# Designing a minibinder against a NinX family phage protein

The target was a NinX family phage protein from Pseudomonadaceae.

Target sequence: MREMKTAELIGPALDWATFCAVYPGVQPTINIIPASSVERKPFFKPIQFPKAVYLSYSGAYDAEIRWSPSADWEQGGPLIHKYGCDLNCIALANCWESNCWDDDLPTPDLHLMEGETPLIAACRAIVRAKIGRTVQVPDDLA

Starting binder: SNAKAAAARRKFEALLERAAEAEEGDKVEIILKIDEEKKEITLILKVNGKEVKKVKQKVGIKTKKDAKDLAKAVNRRDFEKFEDLLVELAARN

This is the structural model for those sequences.
Amino acid sequence: MREMKTAELIGPALDWATFCAVYPGVQPTINIIPASSVERKPFFKPIQFPKAVYLSYSGAYDAEIRWSPSADWEQGGPLIHKYGCDLNCIALANCWESNCWDDDLPTPDLHLMEGETPLIAACRAIVRAKIGRTVQVPDDLA
Amino acid sequence: SNAKAAAARRKFEALLERAAEAEEGDKVEIILKIDEEKKEITLILKVNGKEVKKVKQKVGIKTKKDAKDLAKAVNRRDFEKFEDLLVELAARN
Repeated sequence: MREMKTAELIGPALDWATFCAVYPGVQPTINIIPASSVERKPFFKPIQFPKAVYLSYSGAYDAEIRWSPSADWEQGGPLIHKYGCDLNCIALANCWESNCWDDDLPTPDLHLMEGETPLIAACRAIVRAKIGRTVQVPDDLA
Repeated sequence: SNAKAAAARRKFEALLERAAEAEEGDKVEIILKIDEEKKEITLILKVNGKEVKKVKQKVGIKTKKDAKDLAKAVNRRDFEKFEDLLVELAARN
């Protein structure tokens, strides 16, 4: 575990913190898949896969479901709705900003978060509102 | 049926052939989503974070093991096993 600033979270680290904010006391599974070269058929070009780090949880039928709300609108969109997130496009800066109005922390100020995409900004905003300015993140995700 | 199974195989193989066209250094991902109510899977090919191909297939998922085996095979990049399972489940539909 290491402490990270909420405003700097990206990728699987952001998704992990978002899961912890949405499901207190529960953690997703961390999956680390090494880089590989996969040859399906003789004489066909192999598929080159990089190392992958992804989060998952158990769904219906104990199926592994990927957790990536910062990159998947089907997962992040419902969170934006549930937690009352603002979204503002800052076109000249090519970024987005968000505030989560479902704030569990007693602070007097708005806690606008920025991100390259609406989902990144909103996930950071949810983490800020539910956990705070910093979060403990597994070293494998940092 | 055999026709449904053959169609499912063709869709999956076309997705893998597109994945193989990726350049050295590209980030290639294949993502499986299962819709239990529709009895349908979706395979999404992403290259460098962008969706480049999507395949949908009706499948006869009947047990927890069916869904679990499909997800495990694709996430572990065992495409021979995934294709075999996909063909079997498409034939049941």

Every structure and binding outcome here was computed, and none was measured.

## E13Y, K64F and R77I

The first mutant combined E13Y, K64F and R77I. Binder Glu13 had formed salt bridges with target Arg40 and Lys41, and Lys64 had rested on target Tyr61. Loop residue Arg77 had lain against target Ile33 and Phe49, hydrogen-bonding to Ser36 and the backbone of Pro34 and Pro50.

With these changes, predicted affinity fell, and no reliable pose emerged. Lost polar contacts may explain this, but no single change could be blamed. The starting design remained the template.

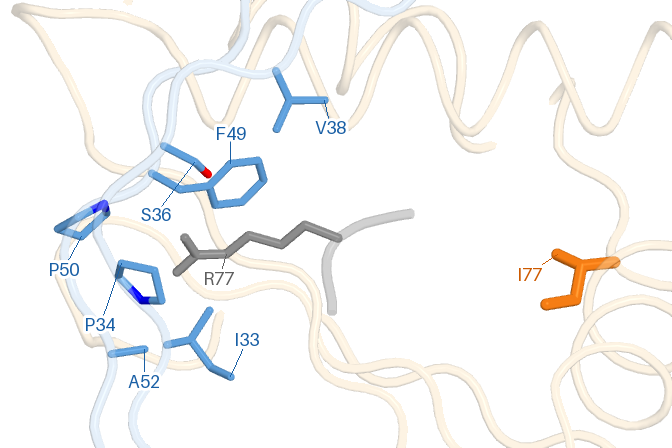
R77I laid onto the earlier pose near target Ile33, Pro34, Phe49 and Pro50, with the old side chain gray, the new one orange and target residues blue. These views use one predicted model apiece and draw its polar contacts as dashes; a bond that most other predictions lack is treated as absent in the text.

## K33S

K33S shortened a first-strand lysine that had paired with target Asp72 and Glu74. The mutant was expected to bind about as avidly as the template. Ser33 found no steady partner, while binder Arg76 gained a hydrogen bond to target Tyr54. The salt bridges seemed dispensable, but the change was not kept.

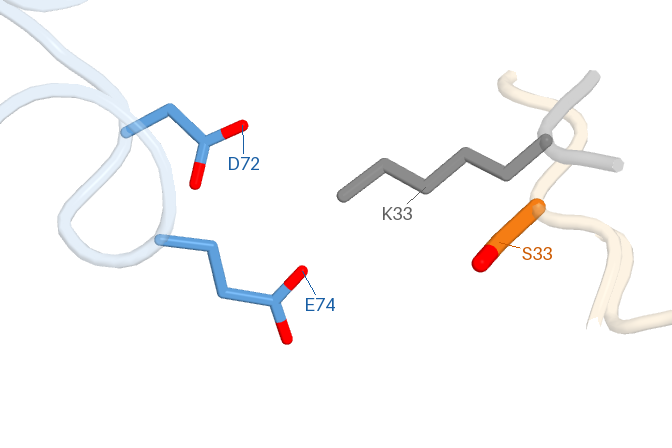
K33S beside target Asp72 and Glu74.

## E17G

E17G removed a first-helix side chain that had only grazed target Phe44. Computed binding was about as strong as before, and the template stayed. Gly17 made no lasting contact, suggesting that the glutamate had contributed little.

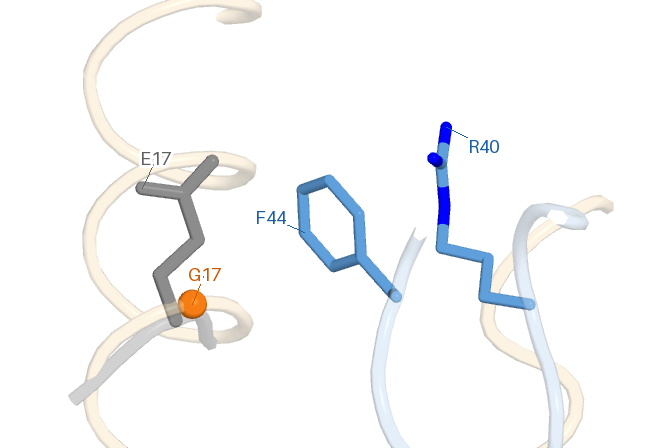
E17G near target Arg40 and Phe44.

## R77E

R77E reversed the charge of the arginine lying against target Ile33 and Phe49. Modelling indicated a weaker interface, with no dependable pose, and the change was dropped. A carboxylate cannot donate hydrogen bonds to backbone carbonyls, as the arginine presumably had at Pro34 and Pro50.

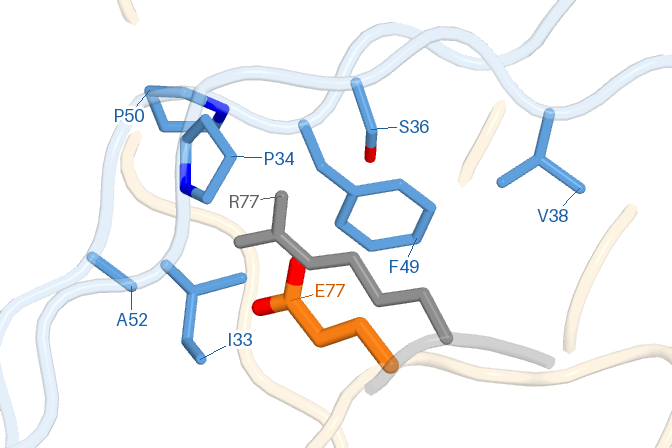
R77E among target Ile33, Pro34, Phe49 and Pro50.

## E29D

E29D shortened the first-strand acid paired with target Arg66. Predicted binding improved, and this mutant became the template. Asp29 kept the salt bridge, binder Arg76 gained a hydrogen bond to target Tyr54, and binder Ile30 lost its packing on target Phe49. The shorter side chain may have held the same charge pair with less flexibility to give up.

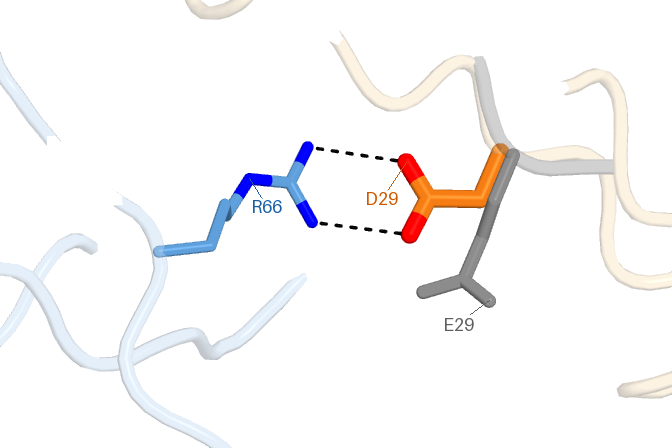
E29D facing target Arg66.

## D29N

D29N neutralized that new partner of target Arg66. With this change, modelled affinity dropped sharply, no convincing pose remained, and Asp29 was retained. Asparagine is nearly the same size as aspartate, so the negative charge was probably what mattered.

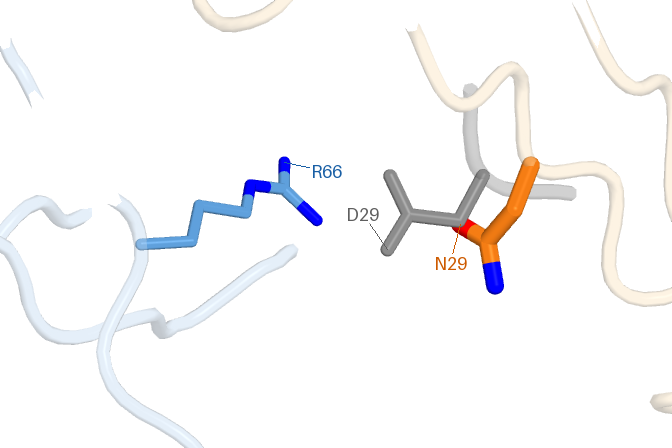
D29N beside target Arg66.

## R77P

R77P replaced the arginine that reached target Ile33, Phe49 and the nearby backbone. This binder was expected to hold the target far less avidly than the template and was set aside. It could not be placed with confidence. Proline offers neither reach nor hydrogen-bond donors, and may also have strained the loop.

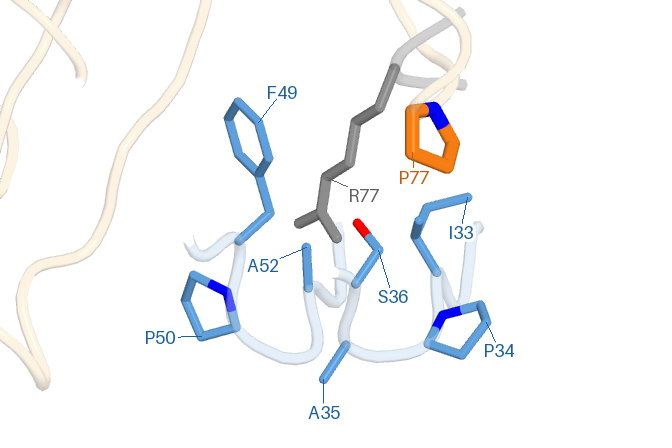
R77P near target Ile33, Pro34, Phe49 and Pro50.

## A22E, K27W and E36W

A22E, K27W and E36W altered binder loops, where Ala22 had brushed target Lys45, Lys27 had leaned on Pro50 and Glu36 on Tyr61. The mutant was computed to bind more weakly and was not kept. Glu22 had no steady partner, and each tryptophan touched the same residue as its predecessor. The added bulk found nothing new, though the contacts did not explain the decline.

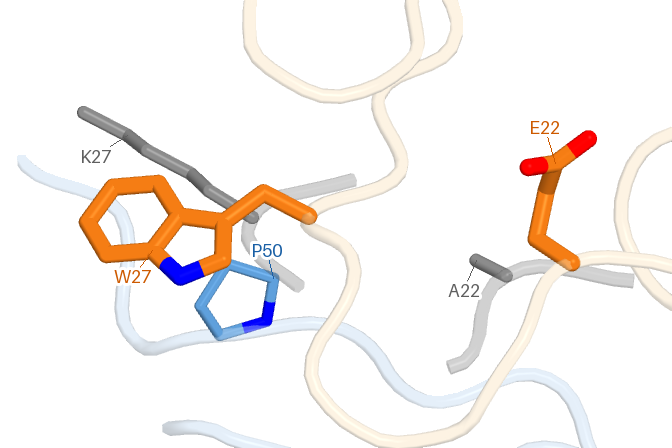
K27W and A22E, with target Pro50.

## V28P, A71V and R76K

V28P changed a first-strand valine that had packed on target Phe49, while A71V and R76K changed the second helix. There Ala71 had skimmed target Ala63 and Glu64, and Arg76 had hydrogen-bonded to target Asn31 and Tyr54 and paired with Glu64.

The modelled interface strengthened, and all three changes entered the template. Pro28 covered target Phe49 and Pro50, Val71 packed against Glu64, and Lys76 had no steady contact. Binder Ala20 and Ile30 also settled onto target Ile47 and Phe49, respectively, while Glu13 lost its bridge to Arg40. Better nonpolar packing plausibly outweighed the polar losses, though no change could be credited alone.

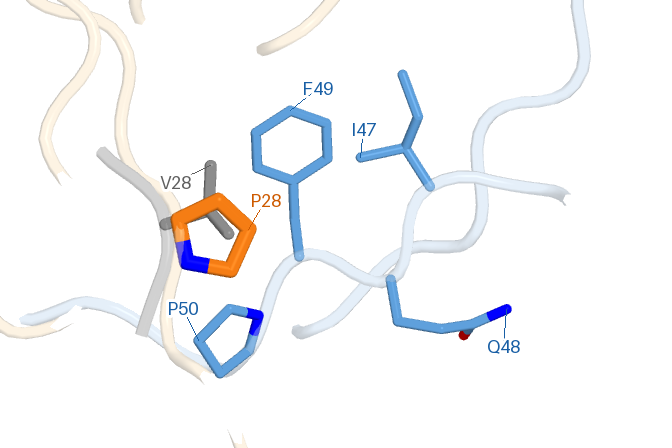
V28P against target Ile47, Gln48, Phe49 and Pro50.

## R77N

R77N put a short amide where arginine had spanned target Ile33, Phe49 and the backbone of Pro34 and Pro50. Predicted binding was severely impaired, so the arginine stayed. Asn77 kept only the Phe49 contact, and binder Ala67 came away from target Tyr61. Asparagine can donate hydrogen bonds but was apparently too short to make these.

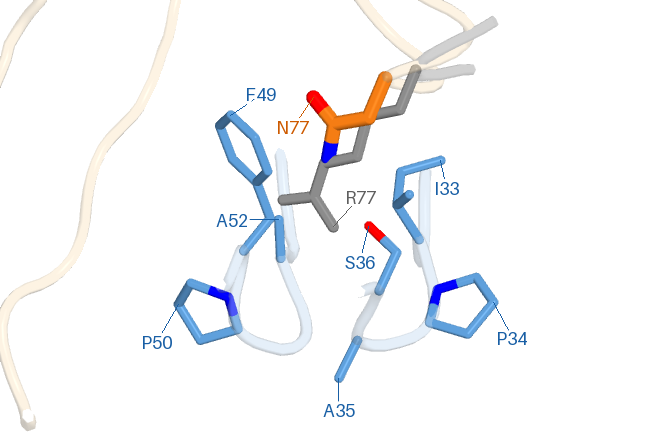
R77N among target Ile33, Pro34, Phe49 and Pro50.

## L16A, A19G and E21Y

L16A, A19G and E21Y reworked the first helix. Leu16 had packed on target Arg40, Phe43 and Ile47, Ala19 on Ile47, and Glu21 had just reached Lys45. With these changes, computed affinity plunged, no trustworthy pose was found, and the template stood. Stripping the nonpolar cover from Ile47 was a likely cause, although glycine may also have loosened the helix.

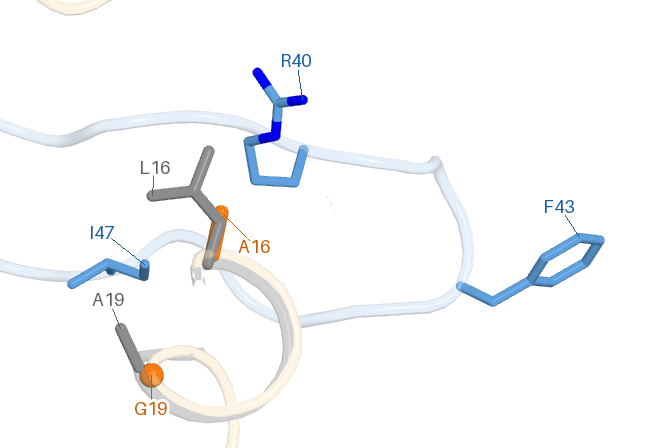
L16A and A19G near target Arg40, Phe43 and Ile47.

## I30L

I30L moved the branch point of a strand residue packed on target Phe49. The mutant was expected to bind as avidly as the template, which stayed. Leu30 only brushed target Phe49 and Arg66, so a snug fit here seemed unnecessary.

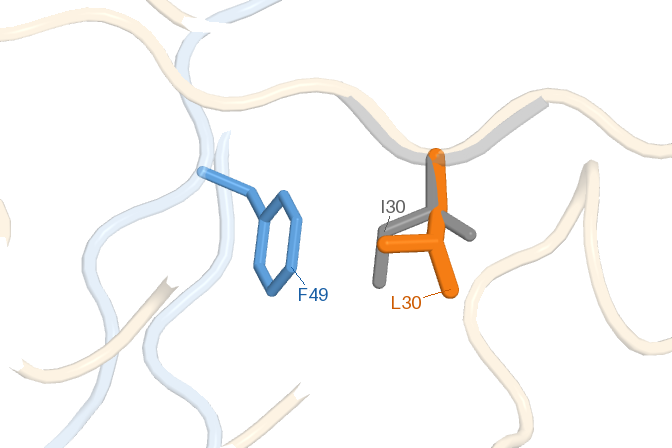
I30L beside target Phe49.

## E80D

E80D shortened a third-helix acid at the fringe of target Arg40. Computed binding strength was essentially unchanged, and the change was not adopted. Asp80 did form a salt bridge with Arg40, but binder Glu83 had paired with that arginine from the start, perhaps leaving little to gain.

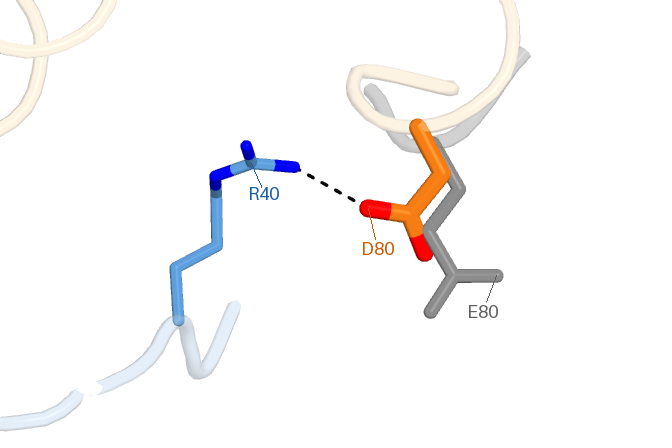
E80D facing target Arg40.

## E36V, A67K and V71F

E36V, A67K and V71F came together. Binder Glu36 and Ala67 had both touched target Tyr61, and Val71 had rested on Glu64. Modelling pointed to a weaker interface, and the mutant was dropped.

Val36 lost contact, Lys67 stayed on Tyr61, and Phe71 lay on target Ala63 and Ile65. Hydrogen bonds from binder Ala20 to target Lys45 and from binder Asn75 to target Glu64 disappeared. The larger side chains may have displaced the second helix, but their effects were not separated.

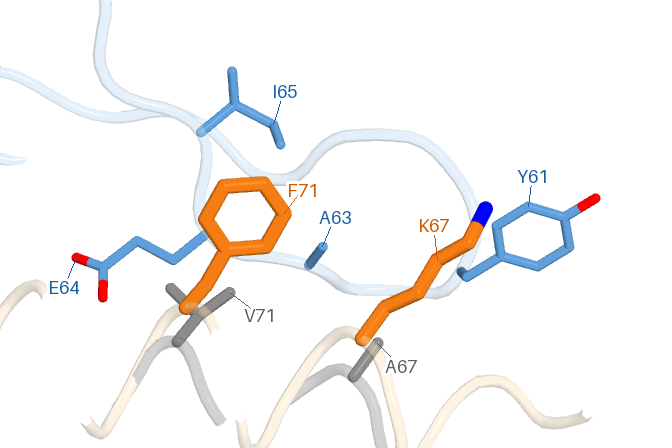
A67K and V71F near target Tyr61, Ala63, Glu64 and Ile65.

## R77Y

R77Y substituted an aromatic ring for the arginine bridging target Ile33, Phe49 and the adjoining backbone. Predicted binding was greatly impaired, and the template was retained. Tyr77 still packed on both side chains but lost the hydrogen bonds to Pro34 and Pro50. Packing alone seemed insufficient, and every substitution here fitted a need for both arginine's length and its donors.

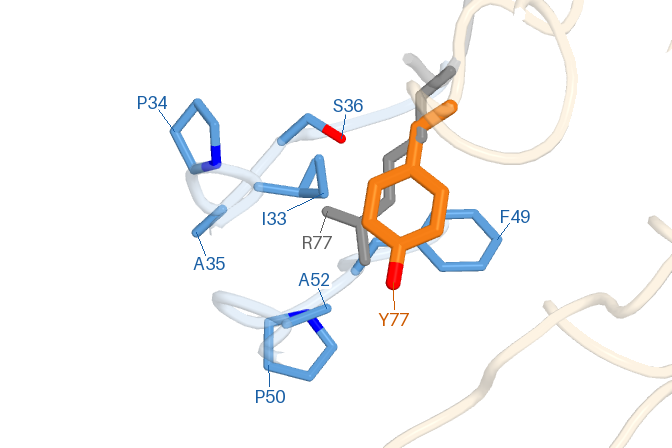
R77Y among target Ile33, Pro34, Phe49 and Pro50.

## K64N

K64N replaced the second-helix lysine resting on target Tyr61. With this change, predicted affinity climbed steeply, giving a new template. Asn64 still packed on Tyr61, binder Asn75 gained a hydrogen bond to target Tyr54, and binder Ala20 lost its backbone bond to target Lys45. The compact, neutral residue may have let the helix seat better, but the contacts hardly accounted for so large a gain.

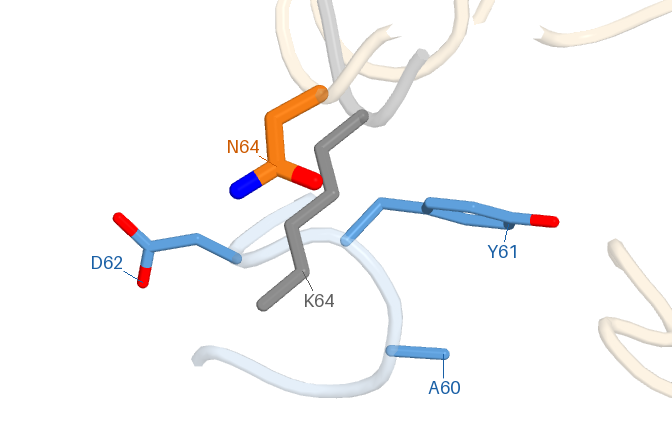
K64N beside target Ala60, Tyr61 and Asp62.

## E80Q

E80Q neutralized the glutamate that had grazed target Arg40. The mutant was expected to bind about as avidly as the template and was not carried forward. Gln80 hydrogen-bonded to Arg40, and binder Lys76 came to rest on target Ile33. Together with E80D, this suggested that neither charge nor length mattered much here.

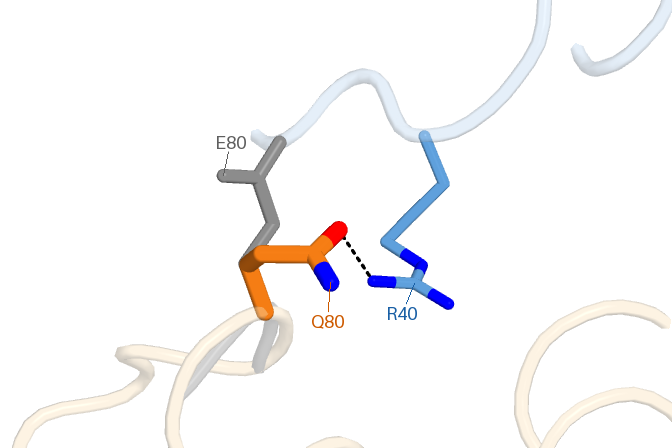
E80Q facing target Arg40.

## A67V

A67V enlarged a second-helix alanine packed on target Tyr61. Computed binding was far weaker, and the alanine stayed. Val67 merely brushed target Ala63, while binder Pro28, Ile31 and Ile34 lost their packing on target Gln48, Arg66 and Tyr61, respectively. Such widespread losses suggested that the branched side chain had shifted the binder, consistent with the decline in the mutant containing A67K.

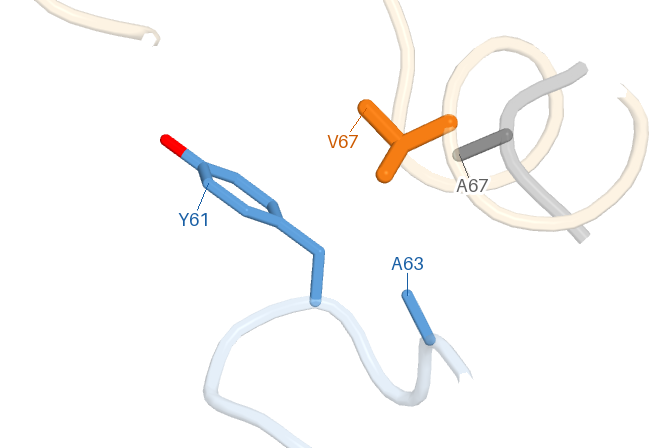
A67V near target Tyr61 and Ala63.

## What the target wants

The best design carried V28P, E29D, K64N, A71V and R76K. It was predicted to bind far better than the starting design, with a confidently modelled interface.

Final binder: SNAKAAAARRKFEALLERAAEAEEGDKPDIILKIDEEKKEITLILKVNGKEVKKVKQKVGIKTNKDAKDLVKAVNKRDFEKFEDLLVELAARN

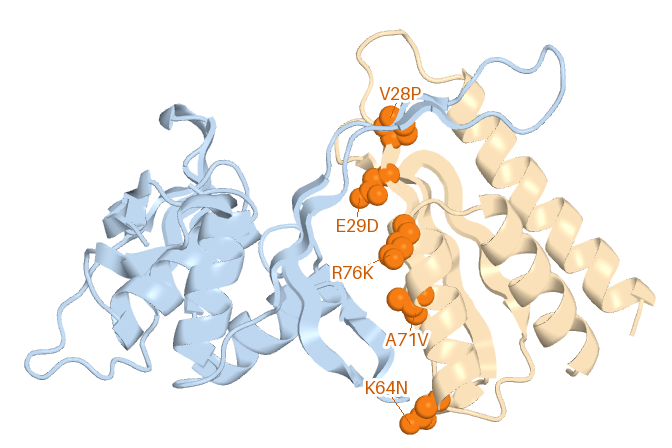
The final complex, with the target pale blue, the binder pale orange and side chains that differ from the start as orange spheres.

The predictions favored arginine at binder position 77, packed on target Ile33 and Phe49 and bonded to the backbone of Pro34 and Pro50. They favored an acid at 29 facing target Arg66, preferably aspartate, and compact residues against target Tyr61, with asparagine at 64 and alanine at 67. Nonpolar cover also appeared valuable, with binder Leu16 and Ala19 on target Ile47 and Pro28 on Phe49 and Pro50, although these were tested only in combinations.

Binder positions 17, 30, 33 and 80 tolerated the changes tried, and an added polar contact to target Arg40 brought no predicted benefit. The predictions argued against replacing Arg77, neutralizing Asp29, enlarging Ala67 or thinning the first helix's nonpolar face.